Designing a nanobody against a ChsH2 zinc ribbon protein

Our target is the ChsH2 rubredoxin-like zinc ribbon domain-containing protein, possibly just one domain of it: MNINRCRNCGTKFLVARSVCPKCGKEDFEKVPARSGIVLESVELIATPDPYPDRYYLVLLDVDDVKVFCRSQEKLMEGSQADIQDDELGPICRKA

Our starting nanobody, numbered sequentially along its chain, is: QVQLVESGGGLVQAGGSLRLSCAASGFTSDDYVRYWYRQAPGKEREWVAAIMSVDGSTRYADSVKGRFTISRDNAKNTVYLQMNSLKPEDTAVYYCNVVIFSAGKRAEQYWGQGTQVTVSA

Predicted structure:
Amino acid sequence: MNINRCRNCGTKFLVARSVCPKCGKEDFEKVPARSGIVLESVELIATPDPYPDRYYLVLLDVDDVKVFCRSQEKLMEGSQADIQDDELGPICRKA
Amino acid sequence: QVQLVESGGGLVQAGGSLRLSCAASGFTSDDYVRYWYRQAPGKEREWVAAIMSVDGSTRYADSVKGRFTISRDNAKNTVYLQMNSLKPEDTAVYYCNVVIFSAGKRAEQYWGQGTQVTVSA
């Protein structure tokens, strides 16, 4: 996945913006994000097709940007997780 | 205490539209995901749509993509499901759900009571 970064002040954010929320400049770059630190995870019971019957909703810290991802396995708070883009939103797994 | 209340269900003919609402109260976290699920008679509950608090992004099950739209009104702490081009196979009880992440405690999951949607041929 990619995270947006302001070239002027270095502020990072997930959603593309026309102006930097901190400094107001309009110069951005996309930074690849391949991993993050697990803040929390929770098991969801009722899952949609094509997902498995159970999966985990995971909140990650990706270089101070919060990101949700789905995981087929329980990820422990404080551990590192790898992120992969998917049509149904980001997927994450143990690093 | 967290409460979720669905409304807007009813009987509609195929090709019609309905808008469901899910009003939430009793939580203050900024880190959450709001879901719509549905359960047809004799089937397991399935996910329909999600909206994520961190960026407002949305996701849909393949069976409803292009027909249903999830949205939110943060001032009212309410999410909506606009259902267009309804088909008889959309007949189900629709549930809203929230997963809430809070610093210093386990993530919590809450369900609404459900609202019936019936689509006649």

Every structure and every change in binding here comes from computer prediction, with nothing measured at the bench.

We begin with M52Y+R59H, both in the binder's CDR2. Met52 rests on the target's Phe68, and Arg59 lies against its Leu88. Predicted affinity is much higher, and this design becomes the parent, the one we build on and compare with. Tyr52 stays on Phe68, while His59 keeps Leu88 and adds a hydrogen bond to its backbone. Farther off, the binder's Trp111 meets the target's Ile45, and its Asp31 leaves the target's Leu59. An aromatic partner for Phe68 and a compact hydrogen bonder at Leu88 both make chemical sense, but we cannot divide the credit.

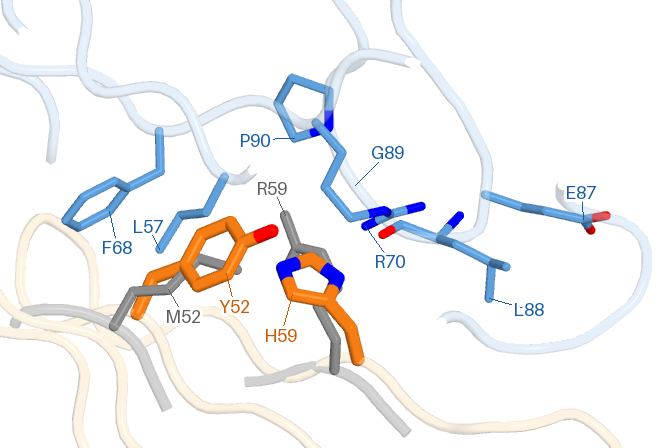
M52Y+R59H near the target's Phe68 and Leu88, with old side chains in gray, new ones in orange and target residues in blue. Throughout, dashed lines are the polar contacts of just the one model drawn; the text goes by what most predictions agree on, which may be fewer bonds.

Round two is Y52F, which removes just the hydroxyl from the ring lying on the target's Phe68. This is expected to hurt, so we keep Tyr52. Phenylalanine still touches Phe68, but the binder's His59 loses its hydrogen bond to the target's Leu88. Perhaps the hydroxyl helps position CDR2, although we see no bond of its own to the target.

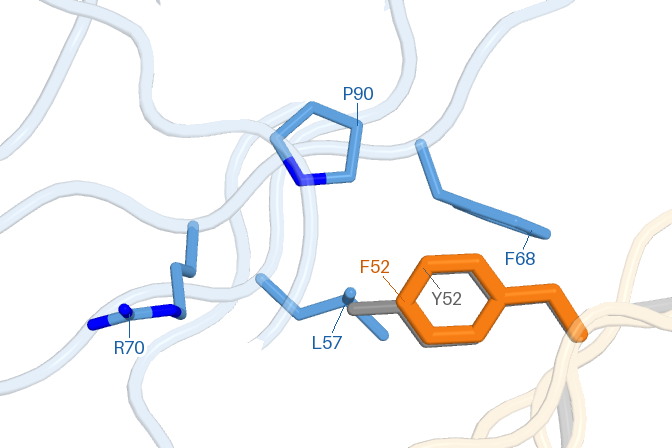
Y52F beside the target's Leu57, Phe68, Arg70 and Pro90.

Next comes H59R+Q109A. His59 bonds to the backbone of the target's Leu88, while Gln109, in CDR3, touches the target's Val42 and bonds to the backbone of Glu43. The pair is predicted to be very harmful, and the parent stands. No reliable complex emerges, so we have no new contacts to inspect. Giving up backbone hydrogen bonds at both sites is a plausible cause.

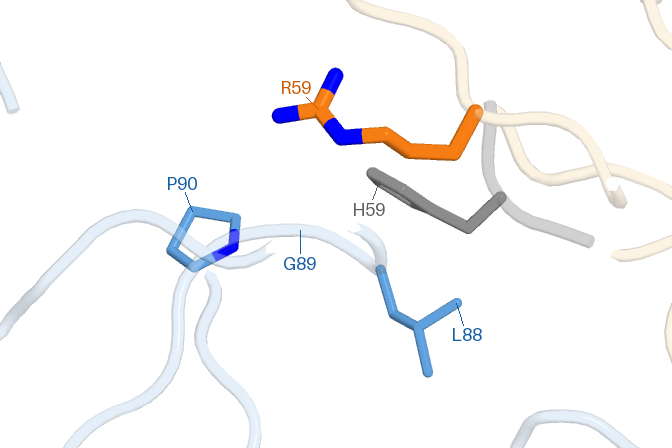
H59R next to the target's Leu88, Gly89 and Pro90.

In round four we have D31R+D55K+R106L, one substitution in each CDR. Asp31 forms a salt bridge with the target's Lys66, Asp55 rests on its Leu14, and Arg106 only grazes its Glu40. Predicted affinity is far lower, with no trustworthy binding arrangement, and we discard the variant. Arginine at 31 would face a lysine of like charge, which may contribute, though the other substitutions could matter as much.

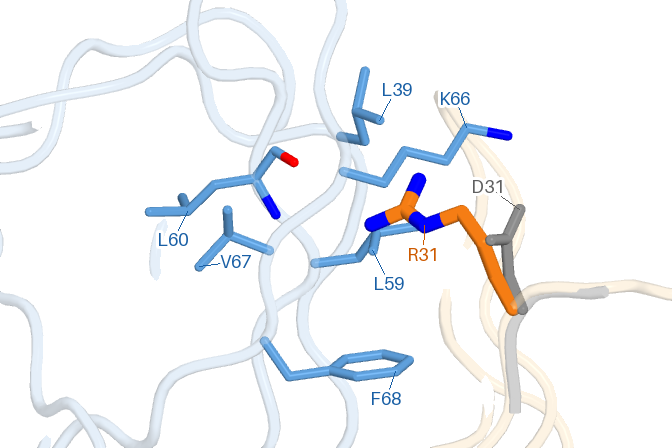
D31R, overlaid on the parent's pose, near the target's Leu59, Lys66 and Phe68.

Now consider D31V+V33T+D55Y. The aspartates again start on the target's Lys66 and Leu14, and Val33, in CDR1, sits against its Leu57 and Phe68. This set is expected to hurt badly and is not kept. Its placement on the target is uncertain. Threonine is about the size of valine but brings a hydroxyl to a greasy surface, one possible cost alongside the lost salt bridge and the added bulk at 55.

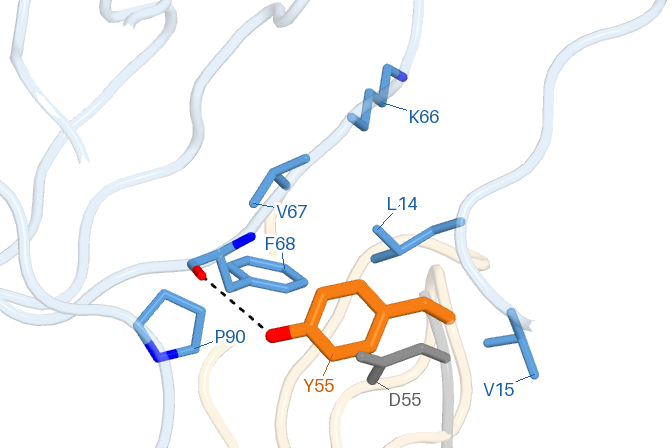
D55Y with the target's Leu14, Val15 and Lys66.

Round six is a single substitution in CDR2, V54L. The valine touches the target's Leu14, Lys66 and Phe68. The change is predicted to be helpful, and we have a new parent. Leu54 gives up Leu14 but reaches Val67 while holding Lys66 and Phe68, so the longer hydrophobic side chain probably fits this strand better. The binder's His59 moves its hydrogen bond to the backbone of the target's Gly89, and its Trp47 shifts from the target's Pro48 to Leu88.

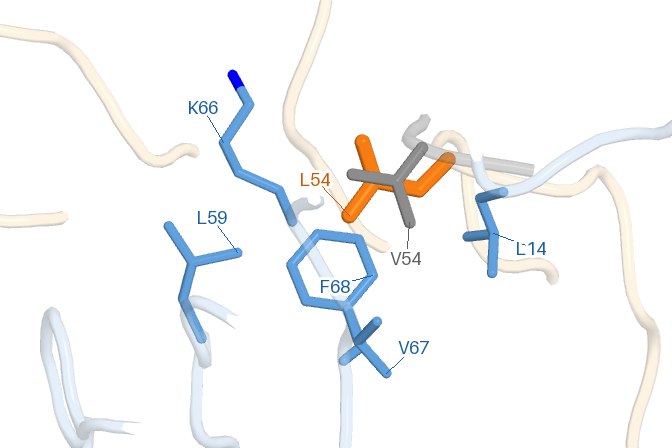
V54L among the target's Leu14, Lys66, Val67 and Phe68.

We turn to Y35F+F101W. Tyr35, in CDR1, touches the target's Leu44. Phe101, in CDR3, lies across the target's Glu40, Val42, Leu57, Leu59 and Phe68. Predicted affinity is much lower, so the parent is unchanged. The complex cannot be modelled with confidence. Tryptophan may be too large for the space phenylalanine occupies, but the missing hydroxyl at 35 is not ruled out.

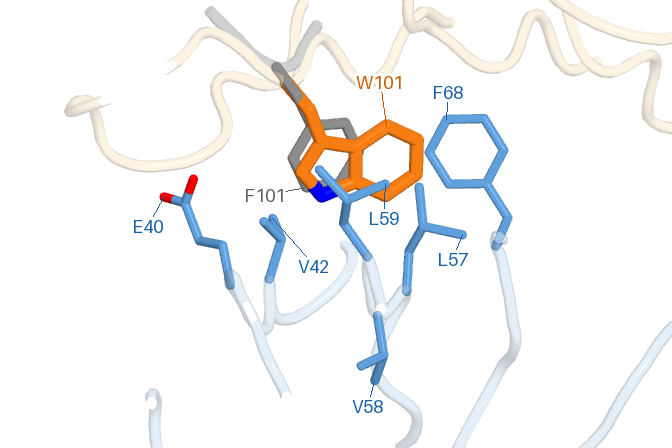
F101W, superimposed on the parent's pose, by the target's Glu40, Val42, Leu57, Leu59 and Phe68.

Round eight combines L54N+D55R+F101H. Leu54 lies along the target's Lys66 to Phe68, Asp55 is on its Leu14, and Phe101 covers the patch around its Leu57. The combination is predicted to be severely harmful, and we leave it behind. There is no dependable pose. Hydrophobic side chains have become polar at both 54 and 101, and burying polar groups without partners is generally costly, which may be the trouble here.

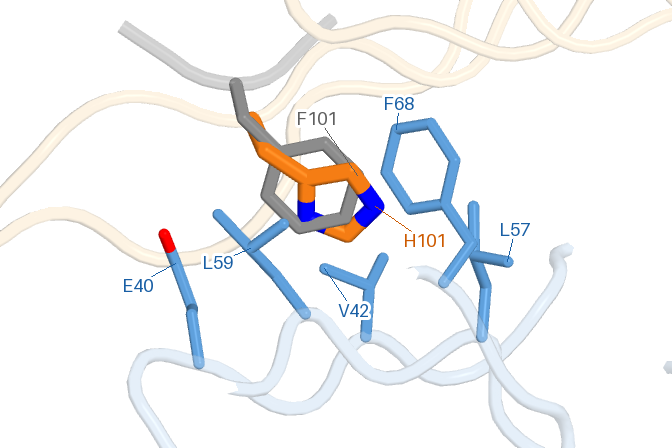
F101H, placed on the parent's pose, facing the target's Val42, Leu57, Leu59 and Phe68.

Then we have V33E+L54S+R106I. Val33 and Leu54 both lean on the target's Phe68, and Arg106 just brushes its Glu40. These are expected to hurt a great deal, and none is carried forward. Again the binder finds no convincing position. A carboxylate against the target's Leu57 and Phe68 would be hard to bury, and serine would leave leucine's space partly empty, so either could be responsible.

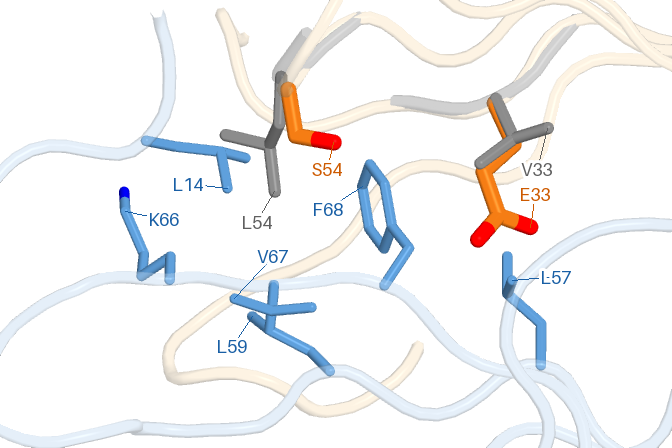
V33E+L54S, laid over the parent's pose, near the target's Leu57, Lys66, Val67 and Phe68.

Round ten is Y32F, at a CDR1 position that hardly reaches the target's Phe68. It is predicted to be harmless, with no real gain, so the parent stays. Phe32 is just as peripheral, suggesting that the hydroxyl does little here. Other contacts shuffle, with the binder's His59 bonding to the target's Leu88 again instead of Gly89, but such shifts need not change the outcome.

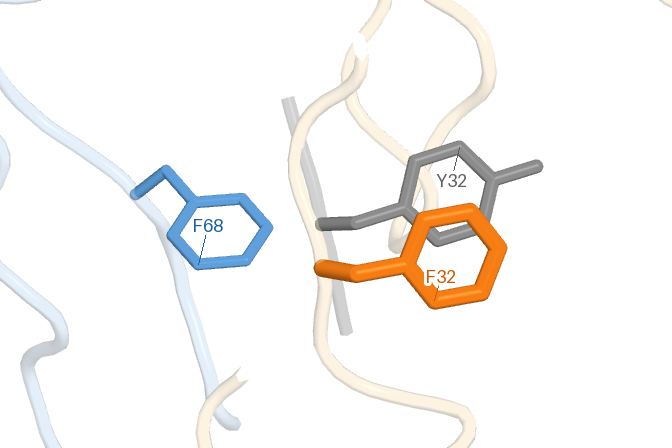
Y32F beside the target's Phe68.

Next is V33A+Y52L+F101P. All three original residues touch the target's Phe68, and Val33 and Phe101 also share its Leu57. Predicted affinity is far lower, and we set the variant aside. No credible complex is obtained. Each replacement is nonpolar but smaller, so the cover over Phe68 probably thins, and proline may also distort CDR3.

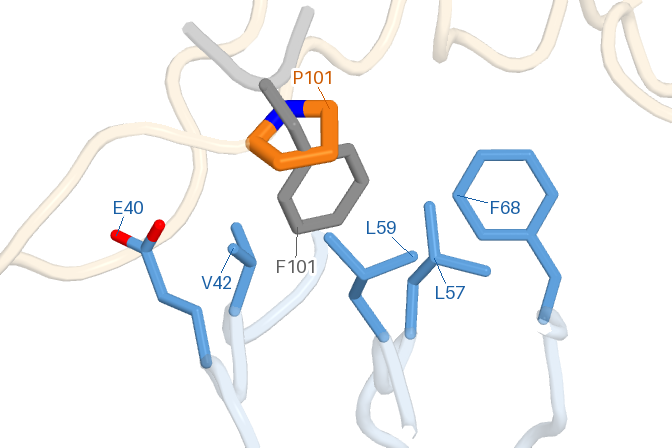
F101P, mapped onto the parent's pose, with the target's Val42, Leu57, Leu59 and Phe68.

Round twelve brings D31W+Y32F+H59Y. Asp31 has its salt bridge to the target's Lys66, Tyr32 skims Phe68, and His59 lies on the target's Leu88 and Gly89, bonding to the glycine backbone. Together they are expected to help, and this becomes the parent. Trp31 rests against Lys66, Phe32 remains marginal, and Tyr59 covers Leu88 and Gly89 without the hydrogen bond. The binder's Tyr37 also picks up the target's Ala46. Notice that the salt bridge is dispensable in this combination: broad rings against a lysine's carbon chain and a nonpolar loop may more than repay the lost polar contacts. Since Y32F alone made little difference, positions 31 and 59 are the likelier sources.

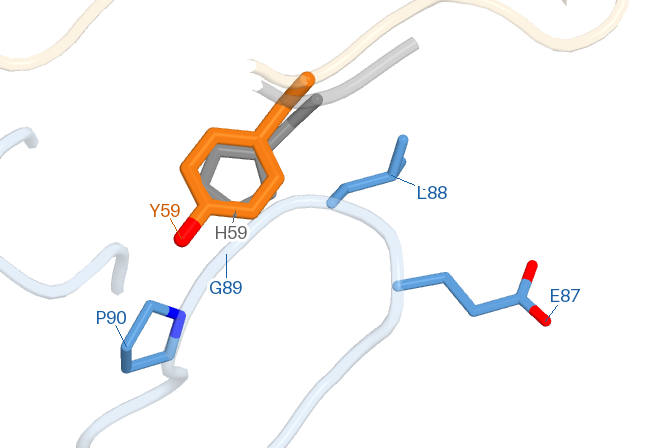
H59Y at the target's Glu87, Leu88, Gly89 and Pro90.

Now we take F101V by itself, replacing the ring that spans the target's Glu40, Val42, Leu57, Leu59 and Phe68. It is predicted to be very harmful, so Phe101 stays. Valine keeps most of those neighbors but misses Val42. The binder's Val99 also slides from the target's Val42 to Leu44, and the salt bridges that Arg106 makes in this parent, to the target's Glu40 and Glu77, disappear. The ring seems both to fill the patch and to support the rest of CDR3.

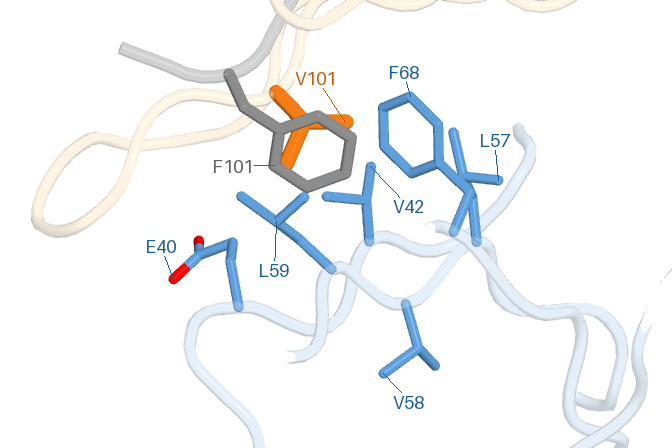
F101V against the target's Glu40, Val42, Leu57, Leu59 and Phe68.

Round fourteen is W31Y+V33F, both in CDR1. Trp31 lies on the target's Lys66, and Val33 on its Leu57 and Phe68. Predicted affinity is much lower, and we stay with the parent. The pose is too uncertain to read. Phenylalanine may crowd a space suited to valine, though we cannot separate that from the smaller ring at 31.

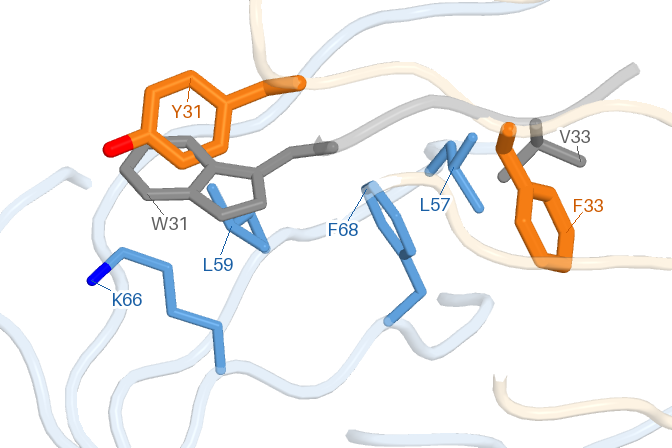
W31Y+V33F near the target's Leu57, Leu59, Lys66 and Phe68.

We move to W31T+Y35W+Y52E, whose original rings touch the target's Lys66, Leu44 and Phe68, respectively. This is expected to hurt, and we do not adopt it. Thr31 hydrogen bonds to Lys66 and touches the target's Leu59 and Phe68, while Trp35 and Glu52 keep their predecessors' partners. The contacts do not readily explain the loss, but a charged glutamate is probably a poorer neighbor for Phe68 than tyrosine.

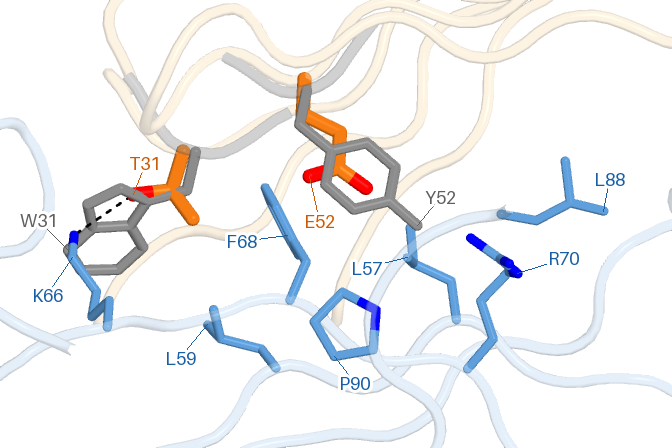
W31T+Y52E with the target's Leu59, Lys66, Phe68 and Arg70.

Round sixteen is F101I, again at the ring covering the target's patch around Val42, Leu57 and Phe68. Predicted affinity is far lower, so the parent holds. Isoleucine retains only the target's Glu40 and Leu59, and the binder's Arg106 again loses its salt bridges. Together with valine, this suggests that being hydrophobic is not enough, and that the reach and flat shape of phenylalanine matter.

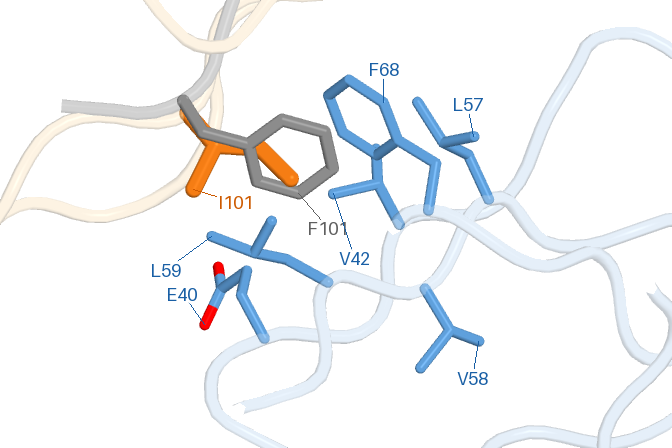
F101I by the target's Glu40, Val42, Leu57, Leu59 and Phe68.

Next we have Y52F+S53N+F101I. Tyr52 and Phe101 both press on the target's Phe68, which Ser53, in CDR2, scarcely touches. The trio is predicted to be strongly harmful and is dropped. No reliable pose results. Y52F and F101I were each unfavorable alone, which could account for this and leaves us unable to judge Asn53.

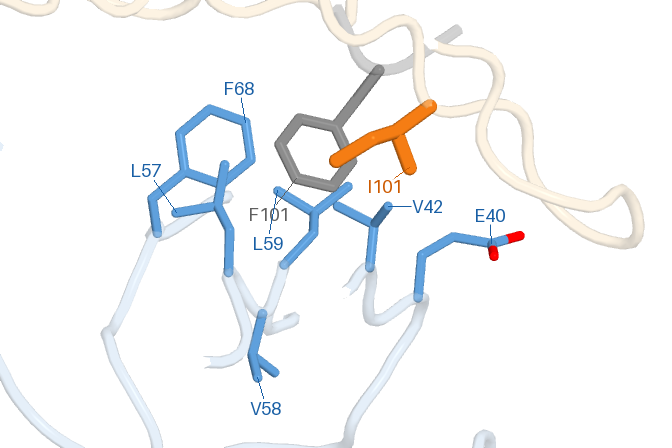
F101I shown with the target's Val42, Leu57, Leu59 and Phe68.

Round eighteen is R106S+Q109E, in CDR3. Arg106 pairs with the target's Glu40 and Glu77, and Gln109 bonds to the backbone of its Glu43. The pair is expected to hurt greatly, and we keep the parent. Ser106 only grazes Glu40, and Glu109 makes just glancing contact with the target's Glu43 and Ile45. The salt bridges and the hydrogen bond are gone, and removing a positive charge while adding a negative one probably suits this acidic region poorly.

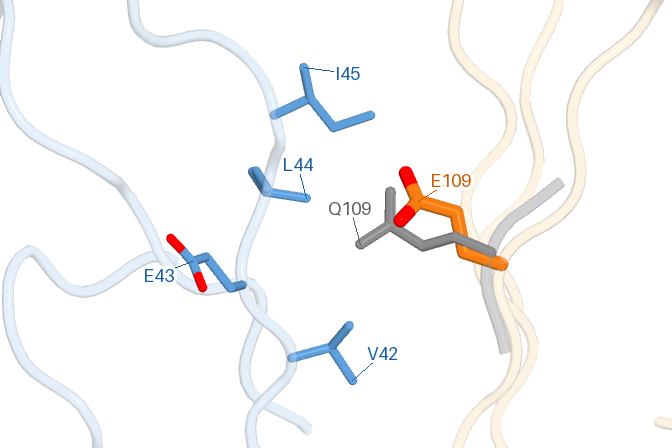
Q109E alongside the target's Val42, Glu43, Leu44 and Ile45.

Our best design is therefore the one from round twelve, carrying D31W+Y32F+M52Y+V54L+R59Y. Its interface is confidently modelled, and its predicted affinity is much higher than at the start.

Its sequence is: QVQLVESGGGLVQAGGSLRLSCAASGFTSDWFVRYWYRQAPGKEREWVAAIYSLDGSTYYADSVKGRFTISRDNAKNTVYLQMNSLKPEDTAVYYCNVVIFSAGKRAEQYWGQGTQVTVSA

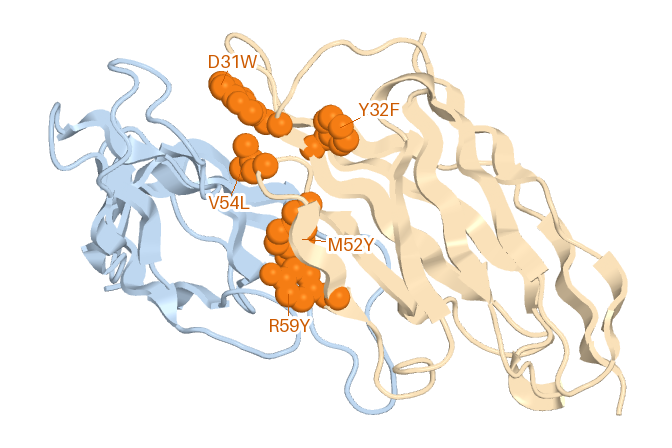
The whole final complex, with the target in pale blue, the binder in pale orange and side chains that differ from the start as orange spheres.

So what does this target want? The predictions favor close hydrophobic cover over its Val42, Leu57, Leu59 and Phe68. On the binder, that means phenylalanine at 101, tyrosine rather than phenylalanine at 52, and leucine rather than valine at 54, the preferences best supported by single substitutions. Valine at 33 looks worth keeping, although it was only changed in company. At the edges, they favor Trp31 on the target's Lys66 together with Tyr59 on its Leu88 and Gly89, while position 32 accepts either tyrosine or phenylalanine. Toward the target's Glu40, Glu43 and Glu77, they favor retaining the positive Arg106 and the hydrogen-bonding Gln109. Above all, they argue against shrinking Phe101 and, with less certainty, against enlarging positions 33 and 101, putting polar or charged groups on the hydrophobic patch, or making CDR3 more negative.